The target is a SnoaL-like domain-containing protein from Actinomycetes.

Target sequence: MPDATAAAVHEHVRAFNARDLDALMRGFTEDAVWITGTTTVRGHAALTELFAGAMAELLPTLTVQSLLAGTDRAACQLVETLTVAGEQRICSIAGFYELRDGRIASAKIYREGSADV

Starting nanobody, numbered sequentially along its chain: DVQLVESGGGLVQPGGSLRLSCAASGFTGVVLYVGWFRQAPGKEREFIGSILSRSGSTFYAVSEKGRFTISRDNSKNTLYLQMNSLRPEDTAVYYCAALLFENFDLNHYWGQGTLVTVSS

The predicted pose of the binder on its target:
């Protein structure tokens, strides 16, 4: 259901912004894959590390700009605010999600290189 | 350039211990974590554990079950993997890795790997 798919993406963003790793990881299938640039991260242990690292080191906040949801796929436009070397940076993100049983099974993330230039 | 160089691999008997080292240099941007992965013959590369850059907190894969300890020496830019109670199934090439945020993206950097063989 598109409503359930949209809800899963919104819950991902909520848990991420709340720094709630347990809630965030419950939103992923056990074999989930996260692709960003040329980096691929697979499985709960590695994903937990990725998100813990990003949360601790970049102090990120995600804002949903637009969300298109199908039955088991979604495309999302986001703005991410980061702290890099003590300075705030703003990045535009496009995320493409595939769900299985209401949880994210894969995500491919495109980051705009200089949203703040 | 980012350089990660592993050392300390070798042949060890079951039940033995081994300490791997990773000398790191050339980091640019923000380092999110440094860590260890391994790849056994015919298998995909798997995460062992990592240290978050700022806090120094460690994370371990569930399968590790307390046999492996990751530490670092900030003064030497060196990451360590202490492996105890080694089993034949621990035989793999062990890779040091770092995840950096640079040039508006997340980039993994990998060492060349060091072979650990656990065999009687």
């Amino acid at each position: 259901m598109p409503d359930a798919t949209a809800a899963a993406v919104h819950e991902h963003v909520r848990a991420f912004n709340a720094r709630d790793l347990d809630a965030l990881m419950r939103g992923f299938t056990e074999d989930a894959v996260w692709i960003t640039g040329t980096t691929t991260v697979r499985g709960h242990a590695a994903l937990t590390e990725l998100f813990a690292g990003a949360m601790a080191e970049l102090l990120p906040t995600l804002t949903v700009q637009s969300l298109l949801a199908g039955t088991d796929r979604a495309a999302c436009q986001l703005v991410e605010t980061l702290t890099v070397a003590g300075e705030q940076r703003i990045c535009s993100i496009a995320g493409f999600y595939e769900l299985r049983d209401g949880r994210i099974a894969s995500a491919k993330i495109y980051r705009e290189g200089s949203a703040d230039v | 350039d980012v350089q990660l160089v592993e050392s300390g691999g070798g042949l060890v008997q079951p039940g033995g211990s081994l300490r791997l080292s990773c000398a790191a240099s050339g980091f640019t941007g923000v380092v999110l974590y440094v860590g260890w992965f391994r790849q056994a013959p015919g298998k995909e590369r798997e995460f062992i554990g990592s240290i978050l850059s700022r806090s120094g907190s460690t994370f371990y894969a569930v399968s590790e079950k307390g046999r492996f300890t990751i530490s670092r020496d900030n003064s030497k830019n060196t990451l360590y993997l202490q492996m105890n109670s080694l089993r034949p199934e621990d035989t793999a090439v062990y890779y040091c890795a770092a995840l950096l945020f640079e040039n508006f993206d997340l980039n993994h950097y990998w060492g060349q790997g060091t072979l650990v063989t656990v065999s009687s």

Every structure and every change in binding described here is a prediction, not a measurement.

What happens when the binder's Arg54 goes to Met in CDR2 and Leu106 to Ser in CDR3? The mutant is less likely to bind, by the model, so the starting design remains the parent. Met cannot keep Arg54's salt bridge to target Glu57, and Ser has little of the nonpolar surface that Leu106 lays against target Thr36. Either loss could matter, but the mutant has no reliable pose to inspect.

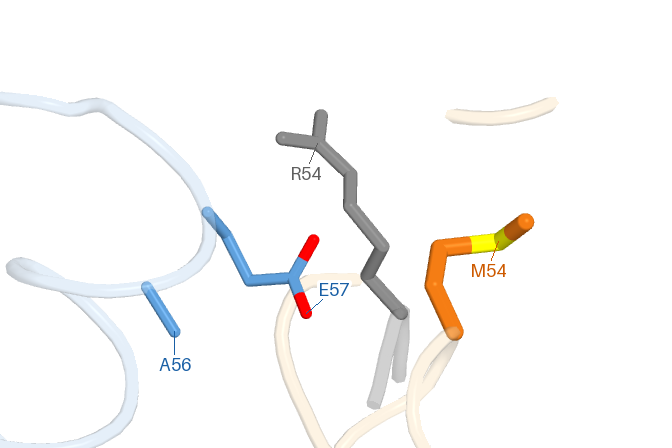
Arg54 to Met, overlaid on the parent's pose near target Ala56 and Glu57, with the old side chain gray, the new one orange and target residues blue. Each close-up shows one of several predicted models, with close polar atoms joined by dashes; the text follows the consensus of the predictions, so the two can differ.

How does Tyr33 to Lys, in CDR1, fare? It comes out behind in the prediction. Tyr33 rests against Glu49 on a target helix. Lysine might seem a natural partner for that acid, yet no convincing complex emerges, suggesting that opposite charge alone is not enough here.

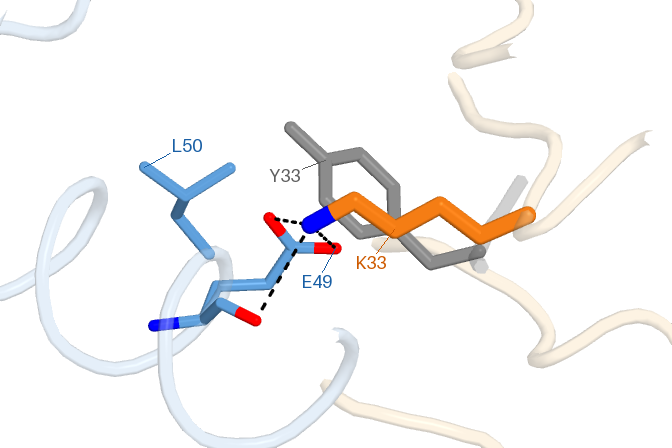
Tyr33 to Lys, beside target Glu49 and Leu50.

What does Asp105 to Glu do in CDR3? This swap is expected to enhance affinity, and the mutant becomes the parent. Both acids hydrogen-bond to target Thr36, but Glu also lies against target Arg111. Its extra methylene probably provides the reach to engage both strand residues.

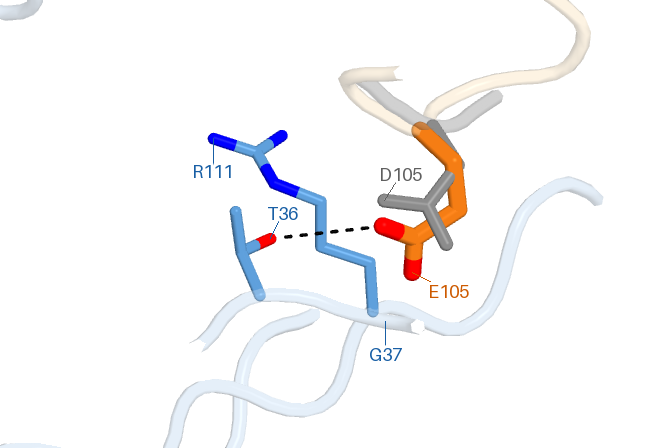
Asp105 to Glu, with target Thr36, Gly37 and Arg111.

What if Tyr33 to Arg is paired with Ser53 to Lys in CDR2? The pair is predicted to be damaging. In this parent, Tyr33 both touches and hydrogen-bonds to target Glu49, while Ser53 only grazes target Glu57. Long, positive side chains near those acids yield no dependable pose, and their separate effects are unknown.

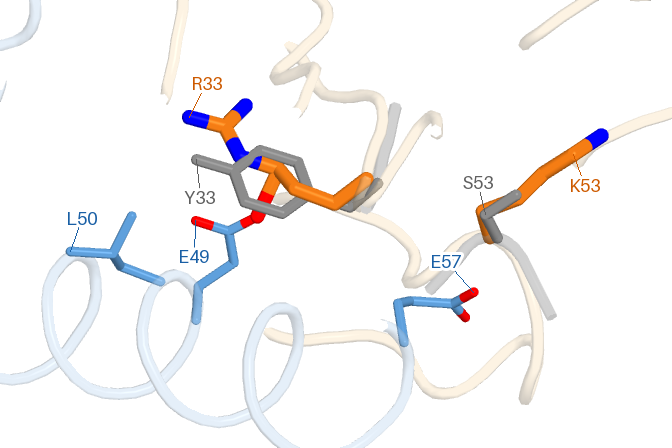
Tyr33 to Arg and Ser53 to Lys, near target Glu49, Leu50 and Glu57.

How do Glu105 to Asp and His108 to Arg work together in CDR3? They are expected to reduce affinity. Returning to Asp presumably gives up the contact with target Arg111, in line with the earlier comparison of these acids. His108 sits against target Thr39 and makes a backbone hydrogen bond to it, but the mutant's placement is too uncertain to show whether Arg does likewise.

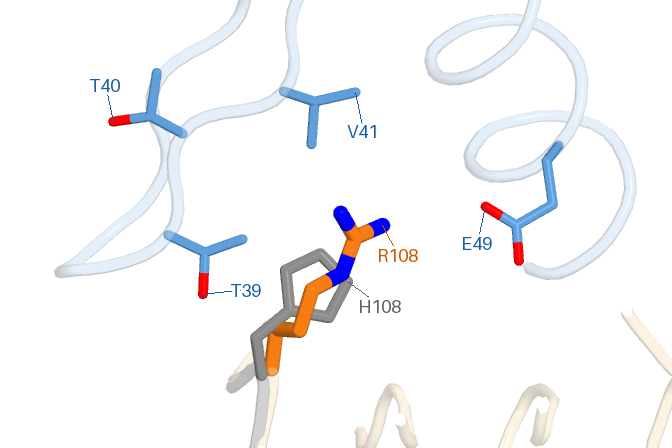
His108 to Arg, with target Thr39, Thr40, Val41 and Glu49.

What follows from Phe104 to Thr with His108 to Gly, both in CDR3? The swaps are predicted to be tolerated, with about the same result as the parent, which stays. Thr104 trades the ring's contacts with target Cys91 and Gly113 for a backbone hydrogen bond to target Arg111. Gly108 loses the packing against target Thr39 but keeps the backbone bond. Either the rings contribute little, or gains and losses cancel.

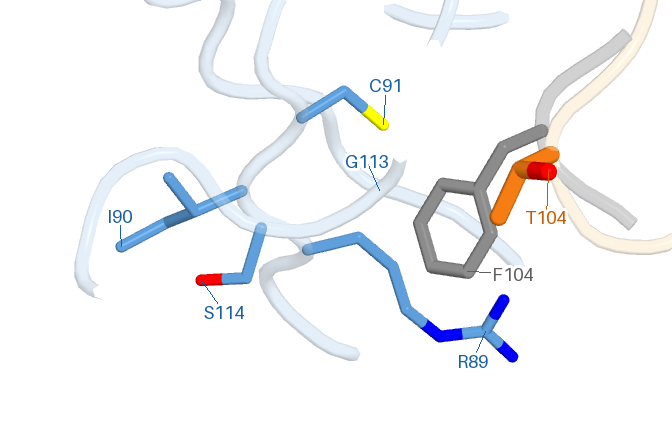
Phe104 to Thr, near target Arg89, Cys91, Gly113 and Ser114.

Where does Ser50 to Lys in CDR2, with His108 to Ser, leave the binder? It comes out far behind in the prediction, with no trustworthy pose. The small Ser50 fits against target Glu49 and hydrogen-bonds to it, and lysine may be too long for that space. Since the previous mutant managed without the His108 side chain, Lys50 is the likelier cause, though it is not tested alone.

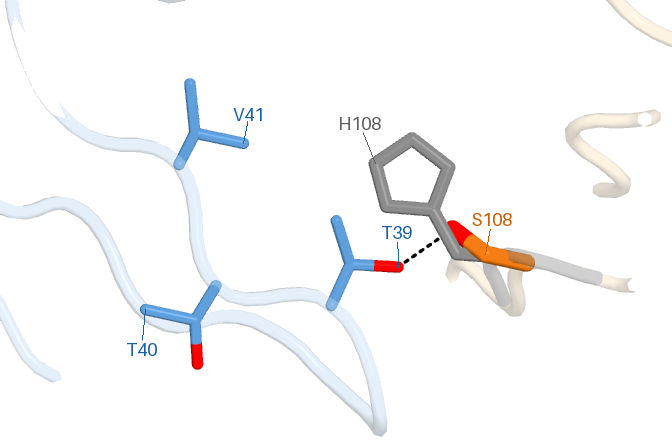
His108 to Ser, alongside target Thr39, Thr40 and Val41.

What is the effect of Leu99 to Asp in CDR3? By the model, this mutant is much less likely to bind. Leu99 only brushes target Thr39 and Leu50, so its contacts do not explain so large a drop, and the mutant cannot be placed reliably. One possibility is that binding would strip water from the new charge beside the target's nonpolar Leu50 and acidic Glu49.

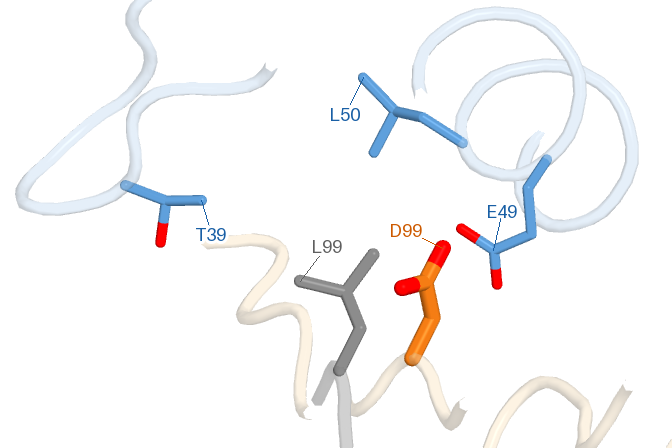
Leu99 to Asp, near target Thr39, Glu49 and Leu50.

What about Phe104 to Asn together with Asn107 to Arg in CDR3? The combination is predicted to be advantageous, and both swaps pass into the new parent. In place of the ring's contacts with target Cys91 and Gly113, Asn104 hydrogen-bonds to target Arg111 through backbone and side chain. Binder Phe101 now meets Arg111 too, while Arg107, like the Asn before it, only skims target Thr39. A better fit around Arg111 is a plausible reason, but neither swap is isolated.

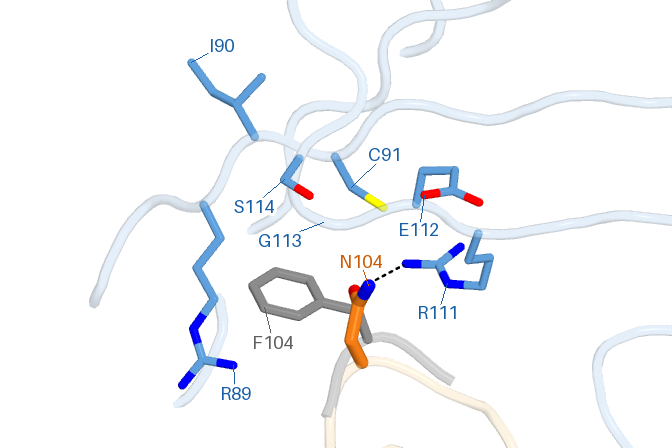
Phe104 to Asn, with target Cys91, Arg111 and Gly113 among its neighbors.

How does the binder respond to Leu52 to Gly in CDR2 plus Leu99 to Asn? A large reduction in affinity is expected. Both leucines touch the target helix only lightly, Leu52 at Glu49, Ala52 and Gly53, and Leu99 at Leu50. These contacts explain little, and the mutant's pose is unresolved. The leucines may shield the interface from water or support the binder's loops.

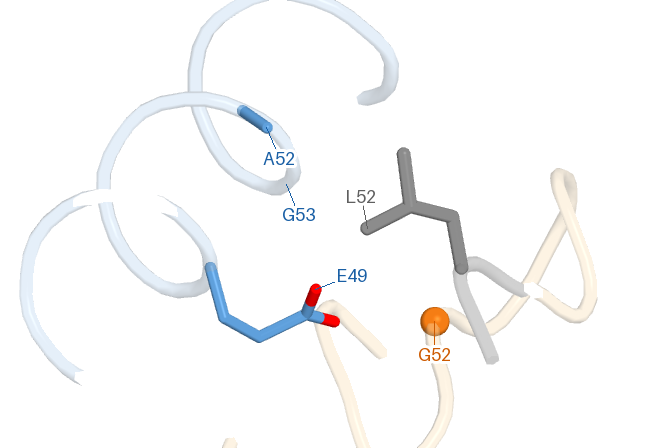
Leu52 to Gly, beside target Glu49, Ala52 and Gly53.

What comes of Leu32 to Tyr in CDR1? The swap is predicted to be severely damaging. Leu32 nestles against Gly53, Ala54, Glu57 and Leu58 of the target helix. With Tyr there is no credible bound arrangement, perhaps because a bigger, rigid ring with a polar tip cannot fit where the leucine does.

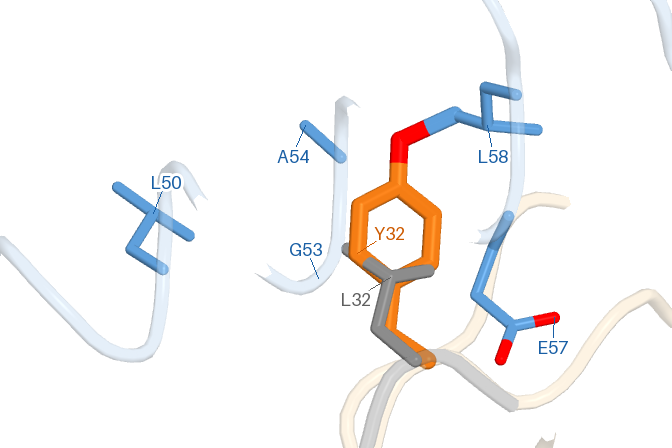
Leu32 to Tyr, with target Gly53, Ala54, Glu57 and Leu58.

And Val34 to Thr, also in CDR1? It comes out about level in the prediction and is not carried forward. Neither residue makes lasting contact with the target, and their similar shapes probably make the exchange easy. Binder His108 regains a backbone hydrogen bond to target Thr39, without evident benefit.

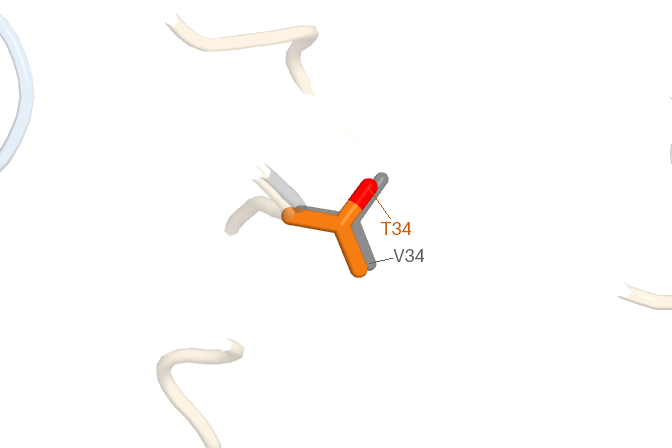
Val34 to Thr, with no target residue close enough to draw.

What happens when Tyr33 to Arg accompanies His108 to Leu? The model makes binding far less likely. Here the parent's Tyr33 leans on target Glu49, and His108 has only glancing contact with target Thr39 and Val41. No firm pose is available to divide the blame, but a positive residue at binder position 33 again appears in a mutant that falls behind.

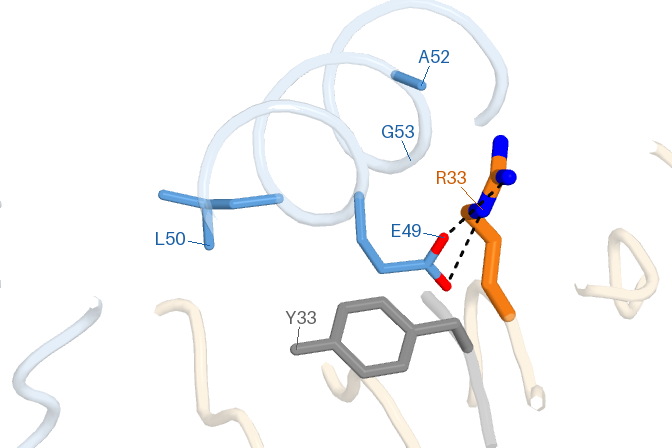
Tyr33 to Arg, near target Glu49, Leu50, Ala52 and Gly53.

How does Leu106 to Val compare with the parent? Predicted affinity is essentially unchanged, so Leu stays. Val keeps the backbone hydrogen bond to target Thr39 and packs against target Thr39 and Leu50 instead of Thr36. Elsewhere, binder Leu32 loses touch with target Ala54, and binder Phe101 with target Arg111. The smaller nonpolar residue seems to redistribute contacts without a net gain.

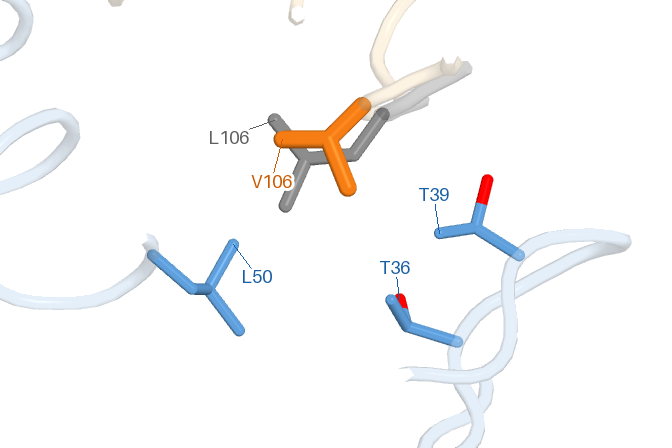
Leu106 to Val, with target Thr36, Thr39 and Leu50.

What results from Tyr33 to Gly with Leu106 to Phe? This mutant comes out far ahead in the prediction and becomes the parent. Phe106 keeps the contact with target Thr36 and the backbone bond to Thr39, and also reaches the target's Leu50, Ala54, Leu58 and Arg111. Its ring appears to fill a largely nonpolar hollow between helix and strands.

Gly33 hardly meets target Glu49, where Tyr rested, and nearby contacts shift. Binder Leu99 settles against target Glu49 and Leu50, and binder Val30 against target Glu57. Binder Leu32 leaves target Glu57 and Leu58, and framework Phe47 leaves target Glu49. Removing the tyrosine may let the binder reseat itself, but the credit belongs to the pair.

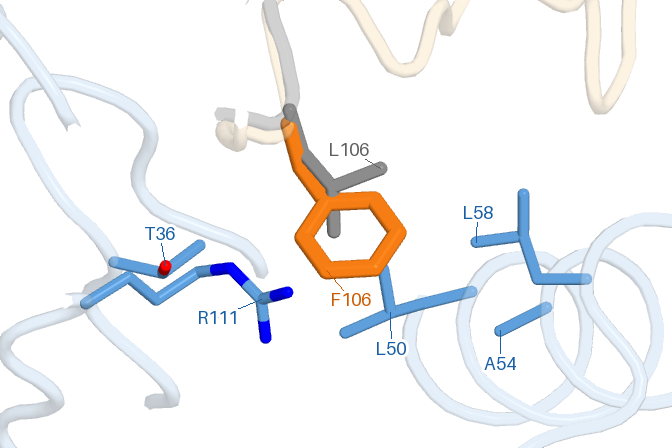
Leu106 to Phe, among target Thr36, Leu50, Ala54, Leu58 and Arg111.

What do Phe106 to Gln and His108 to Gln bring? They are expected to reduce affinity sharply. Gln106 retains the backbone bond to target Thr39 but none of the ring's packing, and Gln108 only grazes the Thr39 that His lay against. Binder Val30, Leu32 and Leu52 also lose contacts with the target helix. A polar amide is probably a poor match for the hollow around binder position 106.

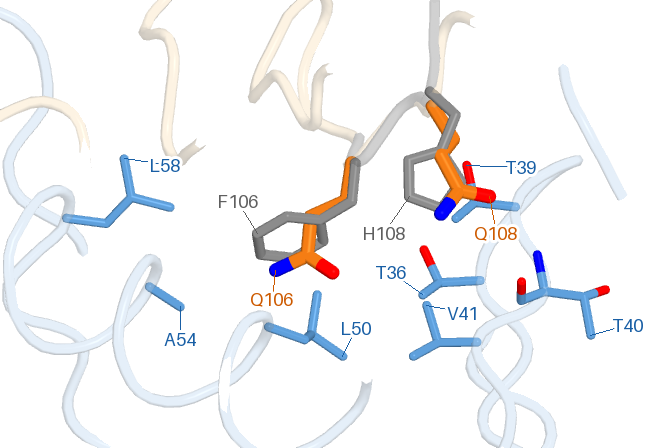
Phe106 to Gln and His108 to Gln, with target Thr36, Thr39, Leu50, Ala54 and Leu58.

Where does Asn104 to Arg stand? It falls behind the parent in the prediction. Both residues make a backbone hydrogen bond to target Arg111, so the contacts do not account for the difference. A long, positive side chain may be unwelcome near the target's Arg89 and Arg111.

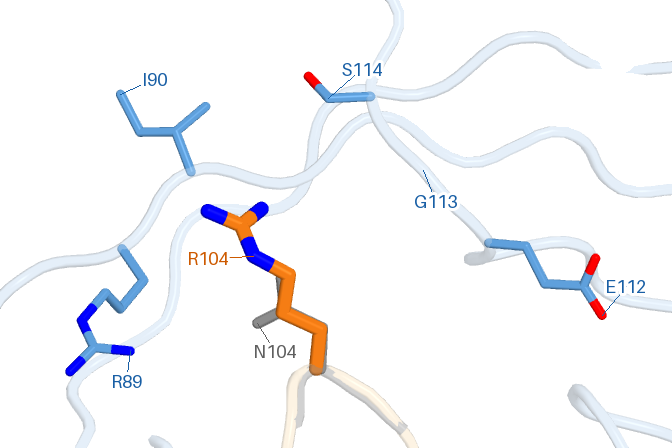
Asn104 to Arg, near target Arg89, Ile90, Glu112 and Ser114.

What if Asn104 goes to Phe and Phe106 to Leu? Restoring these starting residues is predicted to be highly damaging. Phe104 touches target Cys91 instead of bonding to Arg111, and Leu106 holds on to target Thr36, Thr39 and Leu50 but misses Ala54, Leu58 and Arg111. Among other shifts, binder Ser50 loses its hydrogen bond to target Glu49. Gly33 is still present, so it apparently cannot sustain the parent's advantage by itself.

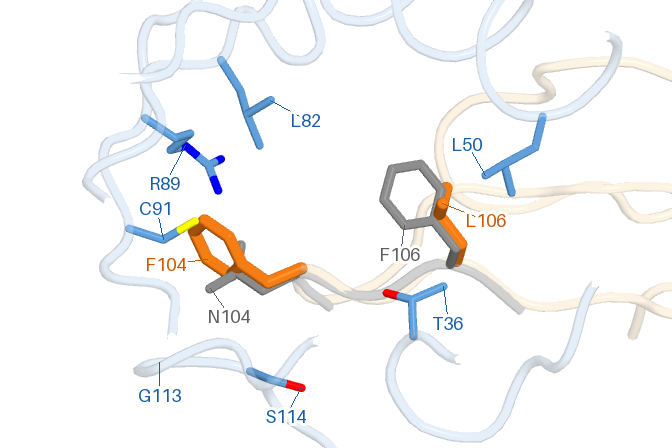
Phe106 to Leu and Asn104 to Phe, with target Thr36, Leu50, Cys91 and Gly113.

How does Ser53 to Gly combine with Leu99 to Trp? The mutant is less likely to bind, by the model, and the parent is kept. Gly53 turns a faint contact with target Glu57 into a backbone hydrogen bond, and Trp99 adds target Thr39 and Val41 to the leucine's partners. However, the binder's Glu44 loses its salt bridge to target Arg42, and its Phe47 and Leu52 lose target Ala46 and Glu49, respectively. The bulky indole may gain local contact by tilting the binder away elsewhere.

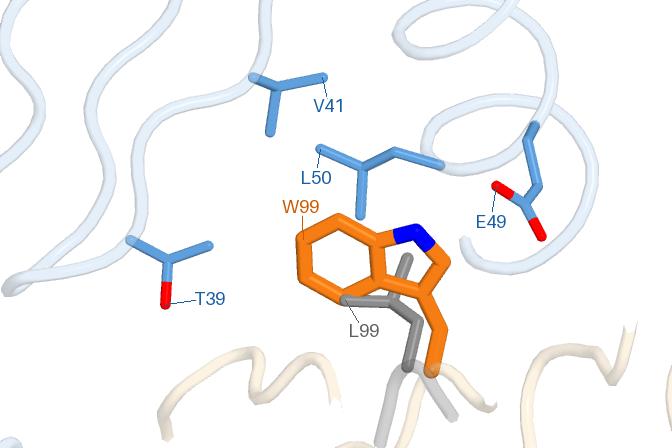
Leu99 to Trp, beside target Thr39, Val41, Glu49 and Leu50.

The best design overall carries Tyr33 to Gly, Phe104 to Asn, Asp105 to Glu, Leu106 to Phe and Asn107 to Arg. It comes out far ahead of the start in the prediction, with a confidently modelled interface.

Its sequence: DVQLVESGGGLVQPGGSLRLSCAASGFTGVVLGVGWFRQAPGKEREFIGSILSRSGSTFYAVSEKGRFTISRDNSKNTLYLQMNSLRPEDTAVYYCAALLFENNEFRHYWGQGTLVTVSS

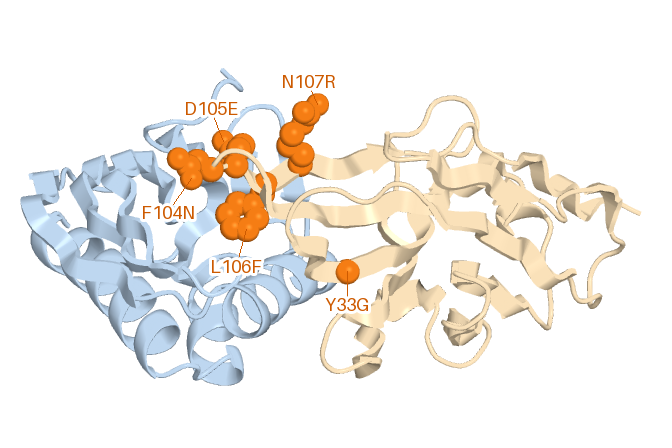
The whole final complex, with the target pale blue, the binder pale orange and side chains that differ from the start as orange spheres.

Against this target, the predictions favor a CDR3 that combines nonpolar packing with well-placed polar groups. Phe106, in the company of Gly33, spans the target's helix and strands while making a backbone bond to target Thr39. Binder Phe101 covers target Leu58, Leu82, Val84 and Arg111. Glu is preferred to Asp at binder position 105, and Asn104 and Arg107 are favored as a pair, with Asn104 bonding to target Arg111 and Arg107 forming a salt bridge to target Asp116 in the final model.

Along the target helix, the favored binder keeps leucines at 32, 52 and 99, a small hydrogen-bonding Ser50 facing target Glu49, and Arg54 paired with target Glu57. Its Phe47 and Phe59 add packing, and its Glu44 pairs with target Arg42. Single swaps argue against Tyr at binder position 32, Lys at 33, Asp at 99 and Arg at 104. Paired swaps, less directly, discourage Arg at 33, Lys at 50, Asn or Trp at 99, and polar side chains at 106. Although the helix carries acids, no mutant that adds a positive charge beside them comes out ahead, so the predictions appear to reward fit more than charge alone.